Fitting a nanobody to the enterocin A immunity protein

The site on the enterocin A immunity protein poses a problem of mixed chemistry. Oily side chains lie among polar and charged ones, across helices and an adjoining loop. A binder has to cover the former while repaying the latter for any water it displaces. Here the binder is a nanobody of 112 residues. Every structure is computed, and every verdict on binding comes from a prediction about the interface, with nothing measured.

Target sequence: MKWFAGGSERSVKALELIQNLQNSIEGKSEQKEISQLFQRYQSELESNASSVPFILSRMNVELFEVLTKHKINLSSEQLELLKELQKLSQIRYGY

Starting nanobody: EVQLVESGGGLVQAGGSLRLSCVASGITLEDQLLAWYRQPPGNERDWVATIFMDLTVYADSVKGRFTVSRDNAKNTLYLQMNSLEPEDTATYYCWDNLHDIWGQGTLVTVSS

Folding the sequences together gives this model.
Amino acid sequence: MKWFAGGSERSVKALELIQNLQNSIEGKSEQKEISQLFQRYQSELESNASSVPFILSRMNVELFEVLTKHKINLSSEQLELLKELQKLSQIRYGY
Amino acid sequence: EVQLVESGGGLVQAGGSLRLSCVASGITLEDQLLAWYRQPPGNERDWVATIFMDLTVYADSVKGRFTVSRDNAKNTLYLQMNSLEPEDTATYYCWDNLHDIWGQGTLVTVSS
Repeated sequence: MKWFAGGSERSVKALELIQNLQNSIEGKSEQKEISQLFQRYQSELESNASSVPFILSRMNVELFEVLTKHKINLSSEQLELLKELQKLSQIRYGY
Repeated sequence: EVQLVESGGGLVQAGGSLRLSCVASGITLEDQLLAWYRQPPGNERDWVATIFMDLTVYADSVKGRFTVSRDNAKNTLYLQMNSLEPEDTATYYCWDNLHDIWGQGTLVTVSS
């Protein structure tokens, strides 16, 4: 059954982007921390616990902390995925 | 050629403020993942703050005291450092993630 409301489209896109990022992360000791972070936020997105922009805003802060604290260099493809995630977190930025 | 150049370091008393600048050439900072790091004397380089698009993230030790920002018209990354403490004494570096390049560093010394 297909139940695509406007919010579910954003949630589906967010889950796709997170999965692509998780697949792109290789052999790093920090991979476990990043995987656990993604799993927590994927669960929030799937359960509709709060709005997609709010969930992604919290996730992006934690993600960037881990990435830069451990000096994880990103490819241009990975940076584009992060850029798309950040755009999704900004959709409810206005009033 | 891509270059980052830090400036604005110096000697300041505890409780004081400094503003560091990182001017870029060869790249446009607007779309880059950028960070400030610091290296205390005799220690490893530690992460301080990150900016990507409109997202900013801070190390716990500097939250509420430091602010990272970017001026796209001047192609410059800034670090505003307030309520400085002797433990903030370090050489401060800016970093561009994609190109894996660093500036030369600017020394900040906070006296007690």

Numbering runs sequentially along each chain, without an antibody scheme. At the start, the binder's Leu33, Phe52 and Leu55 surround target Phe64, while its framework residues Tyr37 and Trp47 meet target Thr68. Its third binding loop, CDR3, follows the target from Ile72 to Leu79. A script chooses changes to the binder, and each mutant is compared with the baseline, the best design so far.

The mutant with valine in place of Phe52 is built from the starting design and is predicted to be the weaker binder. In CDR2, the phenyl ring spans target Phe64, Leu79, Leu82 and Lys83. Valine reaches only Phe64, and a new backbone hydrogen bond to target Gln86 apparently cannot repay the lost coverage.

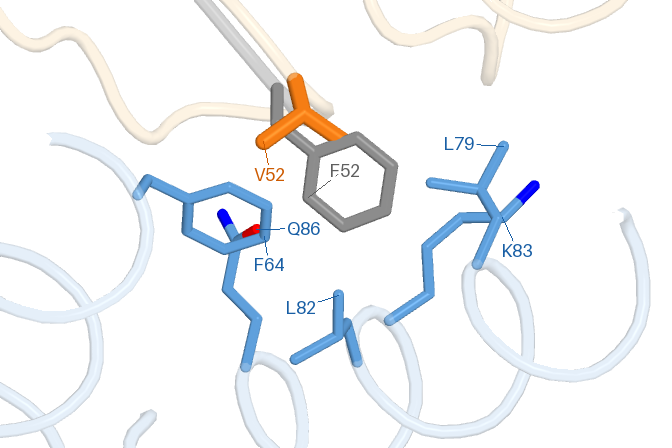
Valine in place of Phe52 near target Phe64, Leu79, Leu82 and Lys83, with the old side chain gray, the new one orange and target residues blue. The close-ups each come from a single predicted structure, whose polar contacts are dashed; the text counts only contacts that most of the models share.

Asparagine in place of Val57, with serine in place of Asp100, gives a predicted loss of affinity. Valine in CDR2 rests against target Val61 and Glu65, which the polar asparagine only grazes. Serine in CDR3 gains a hydrogen bond to target Asn73. The lost packing may outweigh that bond, but the two changes cannot be separated.

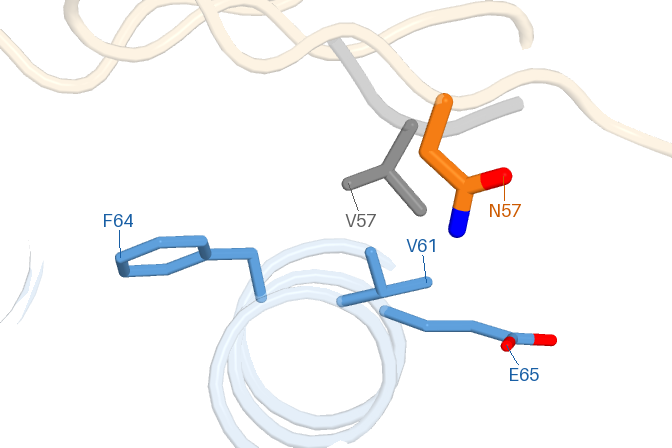
Asparagine in place of Val57, with target Val61, Phe64 and Glu65.

With histidine in place of Trp95 and asparagine in place of Asp100, the modelled complex strengthens. Both positions are in CDR3. Tryptophan only brushes target Thr68, Ile72 and Asn73, histidine brushes just Asn73, and residue 100 lies against Asn73 as before. Binder Arg45 gains a backbone hydrogen bond to target Lys71. These contacts explain little, and neither change can take the credit alone. Both enter the baseline.

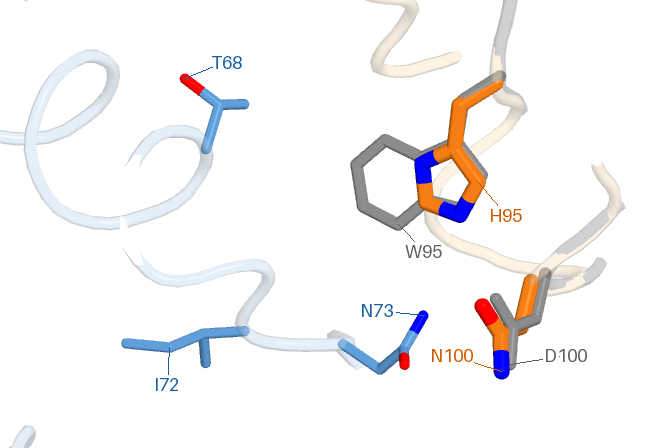
Histidine in place of Trp95 and asparagine in place of Asp100, with target Thr68, Ile72 and Asn73.

For proline in place of Ala35 and methionine in place of Phe52, the model expects binding to fall. Proline in CDR1 makes fuller contact with target Thr68, and methionine covers the ring's old patch, but binder Asp54 loses its hydrogen bonds to target Gln86 and Gln90. A flexible chain may be a poor substitute for a rigid ring, although proline could equally be disturbing the backbone.

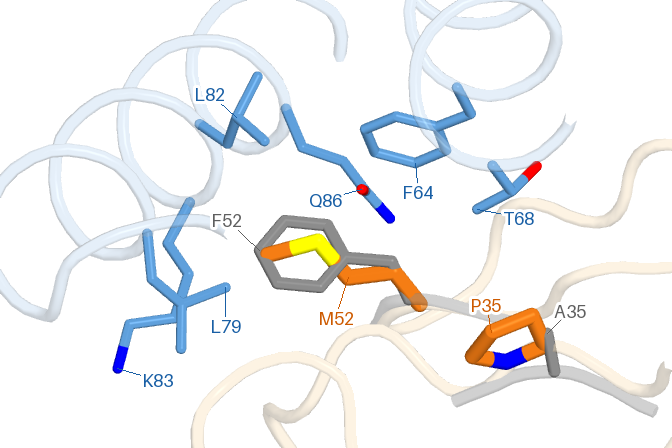
Methionine in place of Phe52 and proline in place of Ala35, with target Phe64, Thr68, Leu79 and Leu82.

Glutamine in place of Met53 makes a mutant predicted to bind more weakly than the baseline. Both side chains lie along target Lys83 and Gln86 from CDR2. Lysine has a long hydrocarbon stem, which probably suits methionine better than an amide that finds no hydrogen bond there.

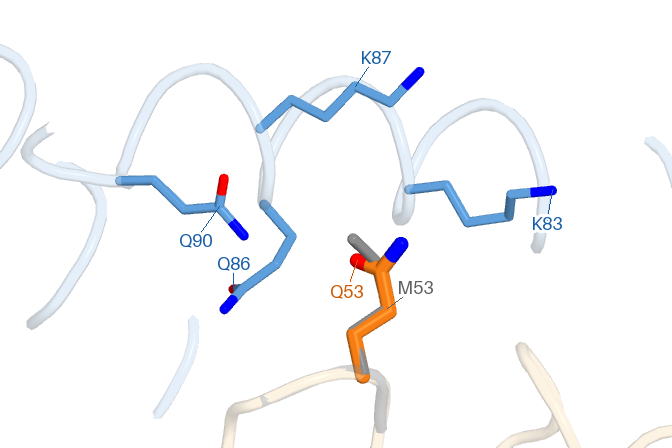
Glutamine in place of Met53, with target Lys83, Gln86 and Lys87.

Histidine in place of Leu55 brings a large loss of predicted affinity. Leucine in CDR2 nestles against target Asn60 and Phe64. Histidine keeps Phe64 but leaves Asn60 and hydrogen bonds to target Gln86. A new hydrogen bond need not be a net gain, since both partners must first shed water, and this polar ring probably fits less well than leucine.

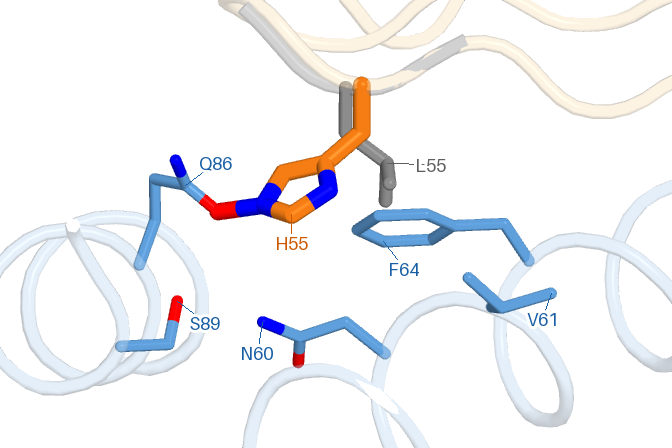
Histidine in place of Leu55, with target Asn60, Phe64 and Gln86.

Owing to phenylalanine in place of Leu55, the computed complex weakens. The ring keeps target Asn60 and Phe64 and adds Val61, yet binder Arg45, Trp47 and Thr50 each lose contact with part of the target. Its bulk may unsettle the wider fit, which suggests that shape matters here as well as oiliness.

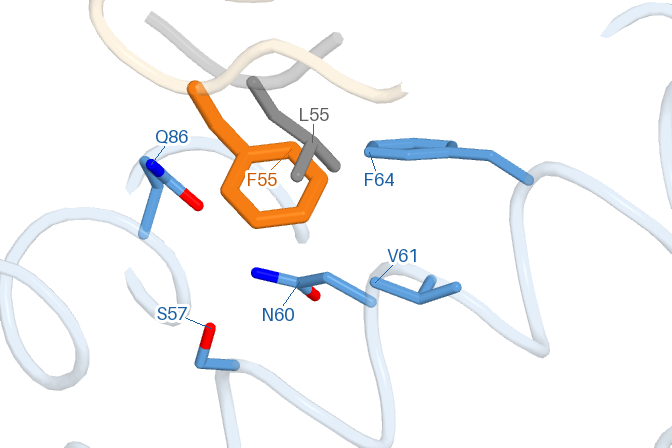
Phenylalanine in place of Leu55, with target Asn60, Val61 and Phe64.

For arginine in place of Ala35 and threonine in place of Val57, binding is expected to fall sharply. Alanine sits just within reach of target Thr68, whereas arginine finds no stable partner. Threonine trades target Val61 and Glu65 for Phe64. The whole binder settles differently, and its Tyr37 loses hold of target Thr68 and Lys71. Crowding by arginine is plausible, though it is not tested alone.

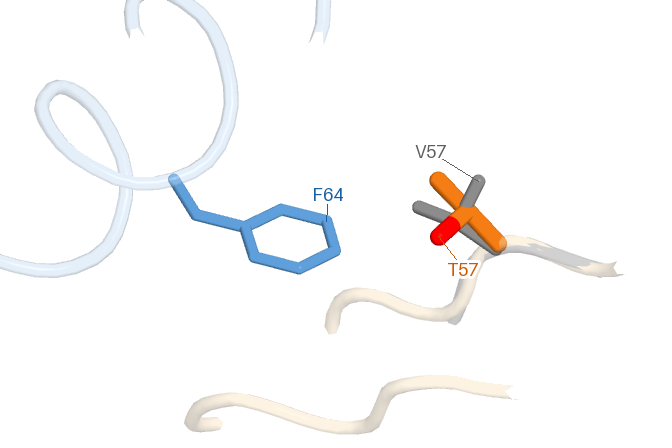
Threonine in place of Val57 beside target Phe64, with the old binder superimposed on the new pose.

The mutant with lysine in place of Asn100 is predicted to be neither stronger nor weaker, so the baseline stays. Lysine lies against target Asn73 just as asparagine does, while a contact gained by binder Tyr37 accompanies a hydrogen bond lost by binder Asn97. The position seems to have room for a longer, positive side chain.

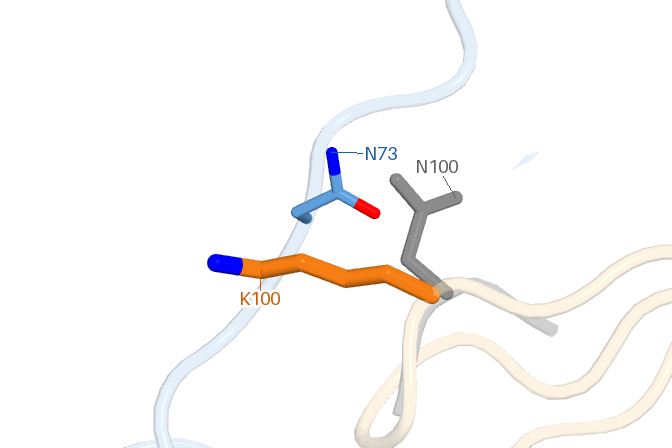
Lysine in place of Asn100, with target Asn73.

Histidine in place of Asp31, together with tyrosine in place of Leu98, lowers predicted affinity. Aspartate in CDR1 forms a salt bridge with target Lys83, which the mostly neutral histidine cannot replace. Tyrosine in CDR3 retains leucine's contacts with target Ser75, Ser76 and Leu79. The broken bridge is a natural suspect, but either change could be responsible.

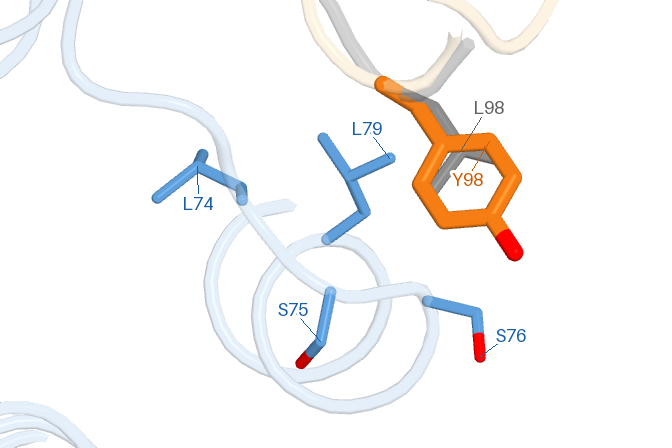
Tyrosine in place of Leu98, with target Ser75, Ser76 and Leu79.

Owing to isoleucine in place of Leu33, the modelled complex weakens. From CDR1, leucine touches target Phe64, Thr68 and Leu79, while isoleucine loses Thr68. The two are isomers, so the likely cause is shape: isoleucine branches nearer the backbone and fills the space differently.

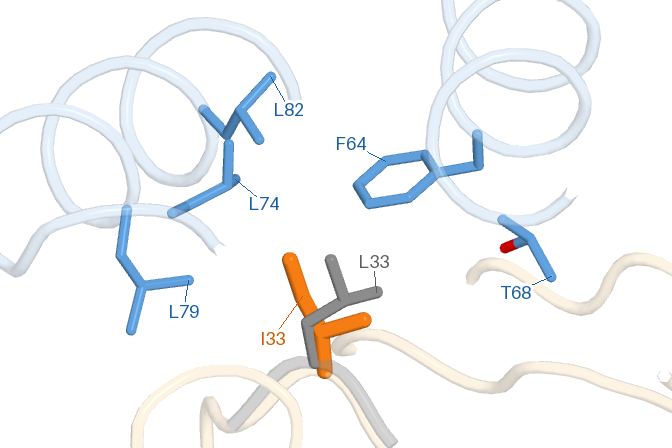
Isoleucine in place of Leu33, with target Phe64, Thr68 and Leu79.

For tyrosine in place of Leu55 and glycine in place of Asn97, the model expects binding to drop steeply. Tyrosine extends leucine's contacts and hydrogen bonds to target Asn60 and Ser89. Glycine keeps a backbone bond to target Leu74 but gives up the asparagine's bonds to target Ile72 and Asn73. Both another ring at 55 and a looser CDR3 could contribute.

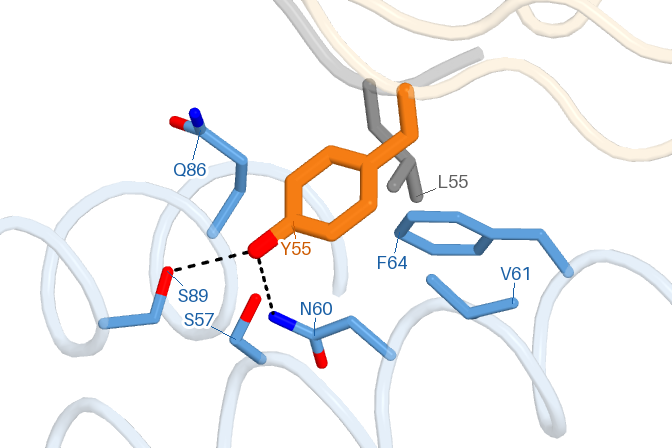
Tyrosine in place of Leu55, with target Asn60, Val61, Phe64 and Ser89.

Built from the baseline, the mutant with alanine in place of Leu98 is predicted to be the weaker binder. Alanine still meets target Leu79 but falls short of Ser75 and Ser76, probably leaving too much of this surface uncovered.

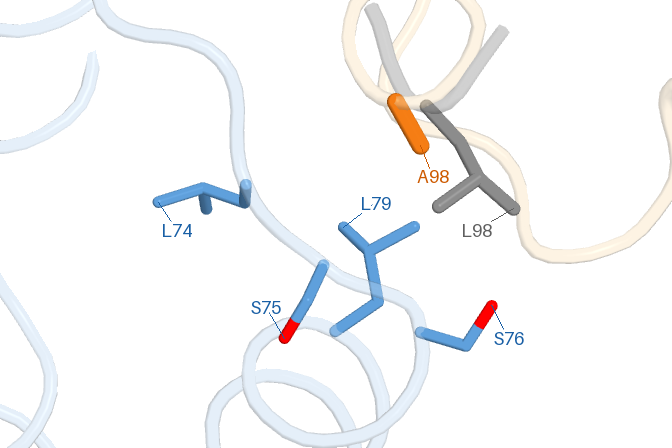
Alanine in place of Leu98, with target Ser75, Ser76 and Leu79.

Tyrosine in place of both Leu33 and Asp54 yields a predicted loss of affinity. At 33, the ring keeps target Phe64 and Leu79, adds Leu74 and hydrogen bonds to Thr68. At 54, in CDR2, aspartate's bonds to target Gln86 and Gln90 give way to ring packing and a backbone bond to Gln86. Crowding or poorer polar pairing could each explain the result.

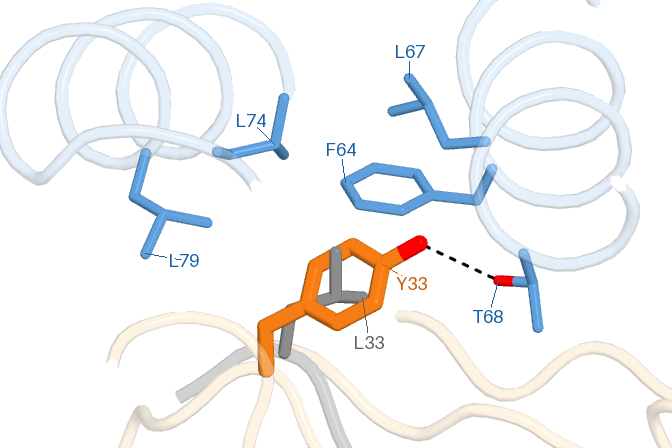
Tyrosine in place of Leu33, with target Phe64, Thr68, Leu74 and Leu79.

With tyrosine in place of Leu98 as the only change, the computed complex weakens. It still touches target Ser75, Ser76 and Leu79, so the contacts offer no explanation. The result does show that the earlier loss, when this change accompanied histidine at 31, cannot simply be blamed on the salt bridge.

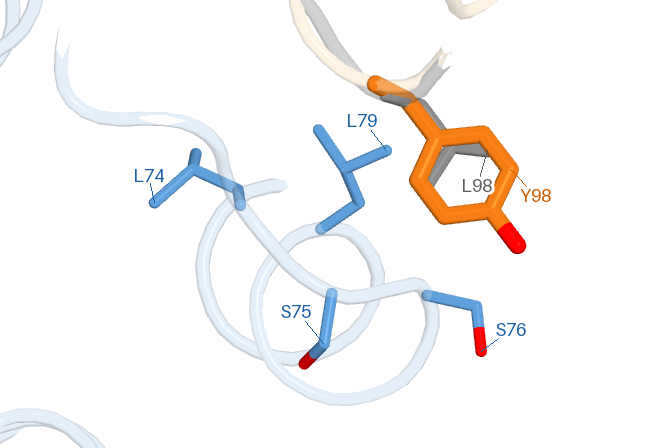
Tyrosine in place of Leu98, with target Leu74, Ser75, Ser76 and Leu79.

For leucine in place of Thr50, the model expects binding to rise. Threonine in CDR2 touches and hydrogen bonds to target Thr68. Leucine gives up the bond, keeps the contact and reaches target Phe64, while binder Tyr37 also closes against Thr68. Covering this nonpolar surface appears to be worth more than the bond. Leu50 joins the baseline.

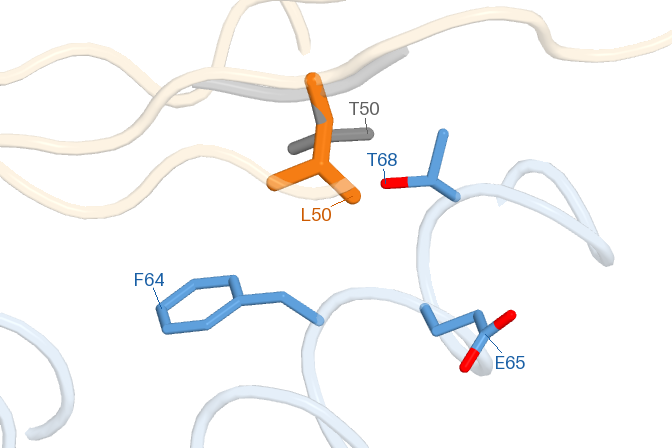
Leucine in place of Thr50, with target Phe64, Glu65 and Thr68.

The mutant with phenylalanine in place of Leu50 and glycine in place of Asp54 is predicted to be a far weaker binder. The ring keeps target Phe64 but loses Thr68, and glycine drops the hydrogen bond to target Gln86. Each change removes something, so their shares are unknown.

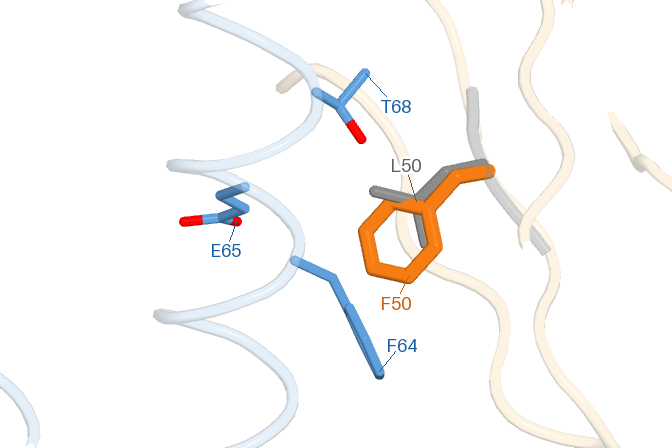
Phenylalanine in place of Leu50, with target Phe64, Glu65 and Thr68.

Asparagine in place of Leu50 means a loss of predicted affinity. It retains target Phe64 and Thr68 and restores a hydrogen bond to Thr68, but binder Tyr37 loses its grip on target Thr68 and Lys71. As the two side chains are similar in size, leucine's advantage probably lies in being nonpolar.

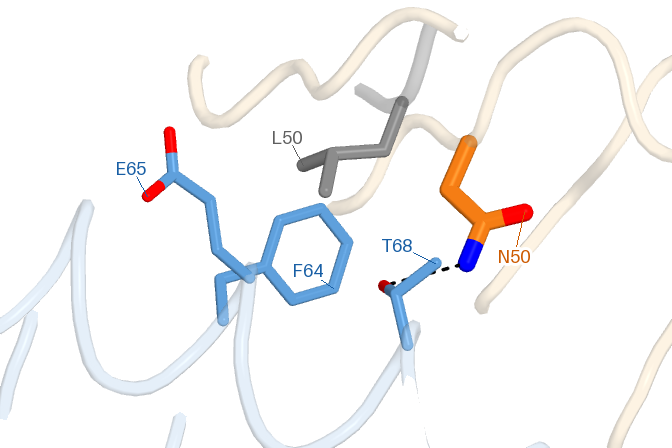
Asparagine in place of Leu50, with target Phe64, Glu65 and Thr68.

With tyrosine in place of Leu50 and aspartate in place of Asn100, the modelled complex weakens greatly. Tyrosine keeps target Phe64 and swaps packing against Thr68 for a hydrogen bond, and binder Tyr37 again loses target Thr68 and Lys71. Aspartate still touches target Asn73. The ring may be too bulky, though the restored negative charge could also contribute.

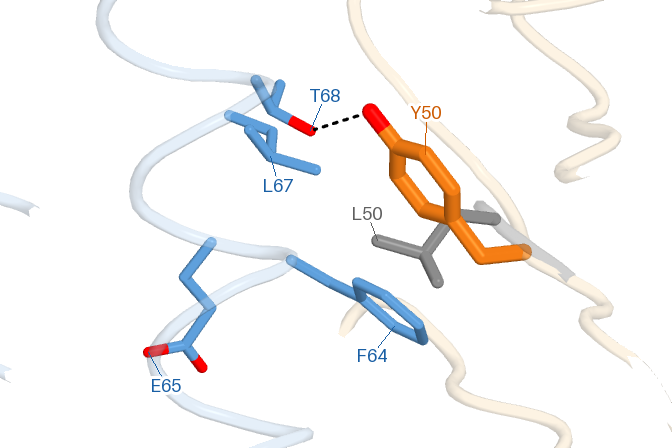
Tyrosine in place of Leu50, with target Phe64, Leu67 and Thr68.

The best design overall carries leucine in place of Thr50, histidine in place of Trp95 and asparagine in place of Asp100. It is predicted to bind better than the start, and its interface is modelled with confidence.

Final nanobody: EVQLVESGGGLVQAGGSLRLSCVASGITLEDQLLAWYRQPPGNERDWVALIFMDLTVYADSVKGRFTVSRDNAKNTLYLQMNSLEPEDTATYYCHDNLHNIWGQGTLVTVSS

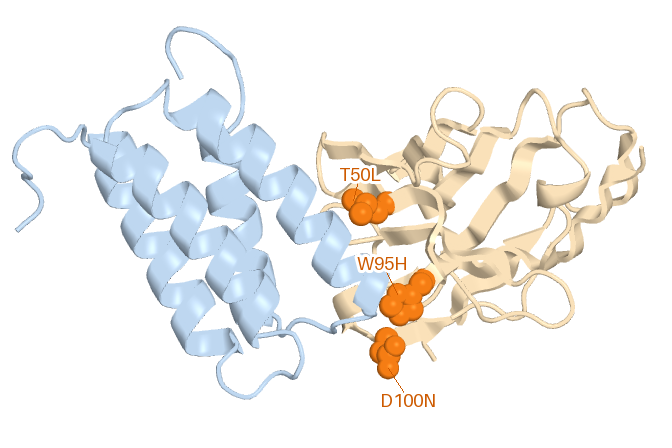
The final complex, with the target pale blue, the binder pale orange and side chains that differ from the start as orange spheres.

Against this target, the predictions favor closely fitted nonpolar side chains around its Phe64, Thr68 and Leu79. In the binder, that means leucine at 33, 50, 55 and 98 and phenylalanine at 52, with methionine at 53 along target Lys83. Histidine at 95 and asparagine at 100 are favored as a pair, and lysine does about as well at 100.

Around that core, the favored design keeps binder Tyr37 and Asn97 bonded to the target's backbone, Asp31 paired with target Lys83, Asp54 with target Gln86, and Val57 against target Val61, though none of these is tested alone. The predictions argue against shrinking binder residues 52 or 98, putting rings where the leucines sit, and trading a snug nonpolar contact for an extra hydrogen bond.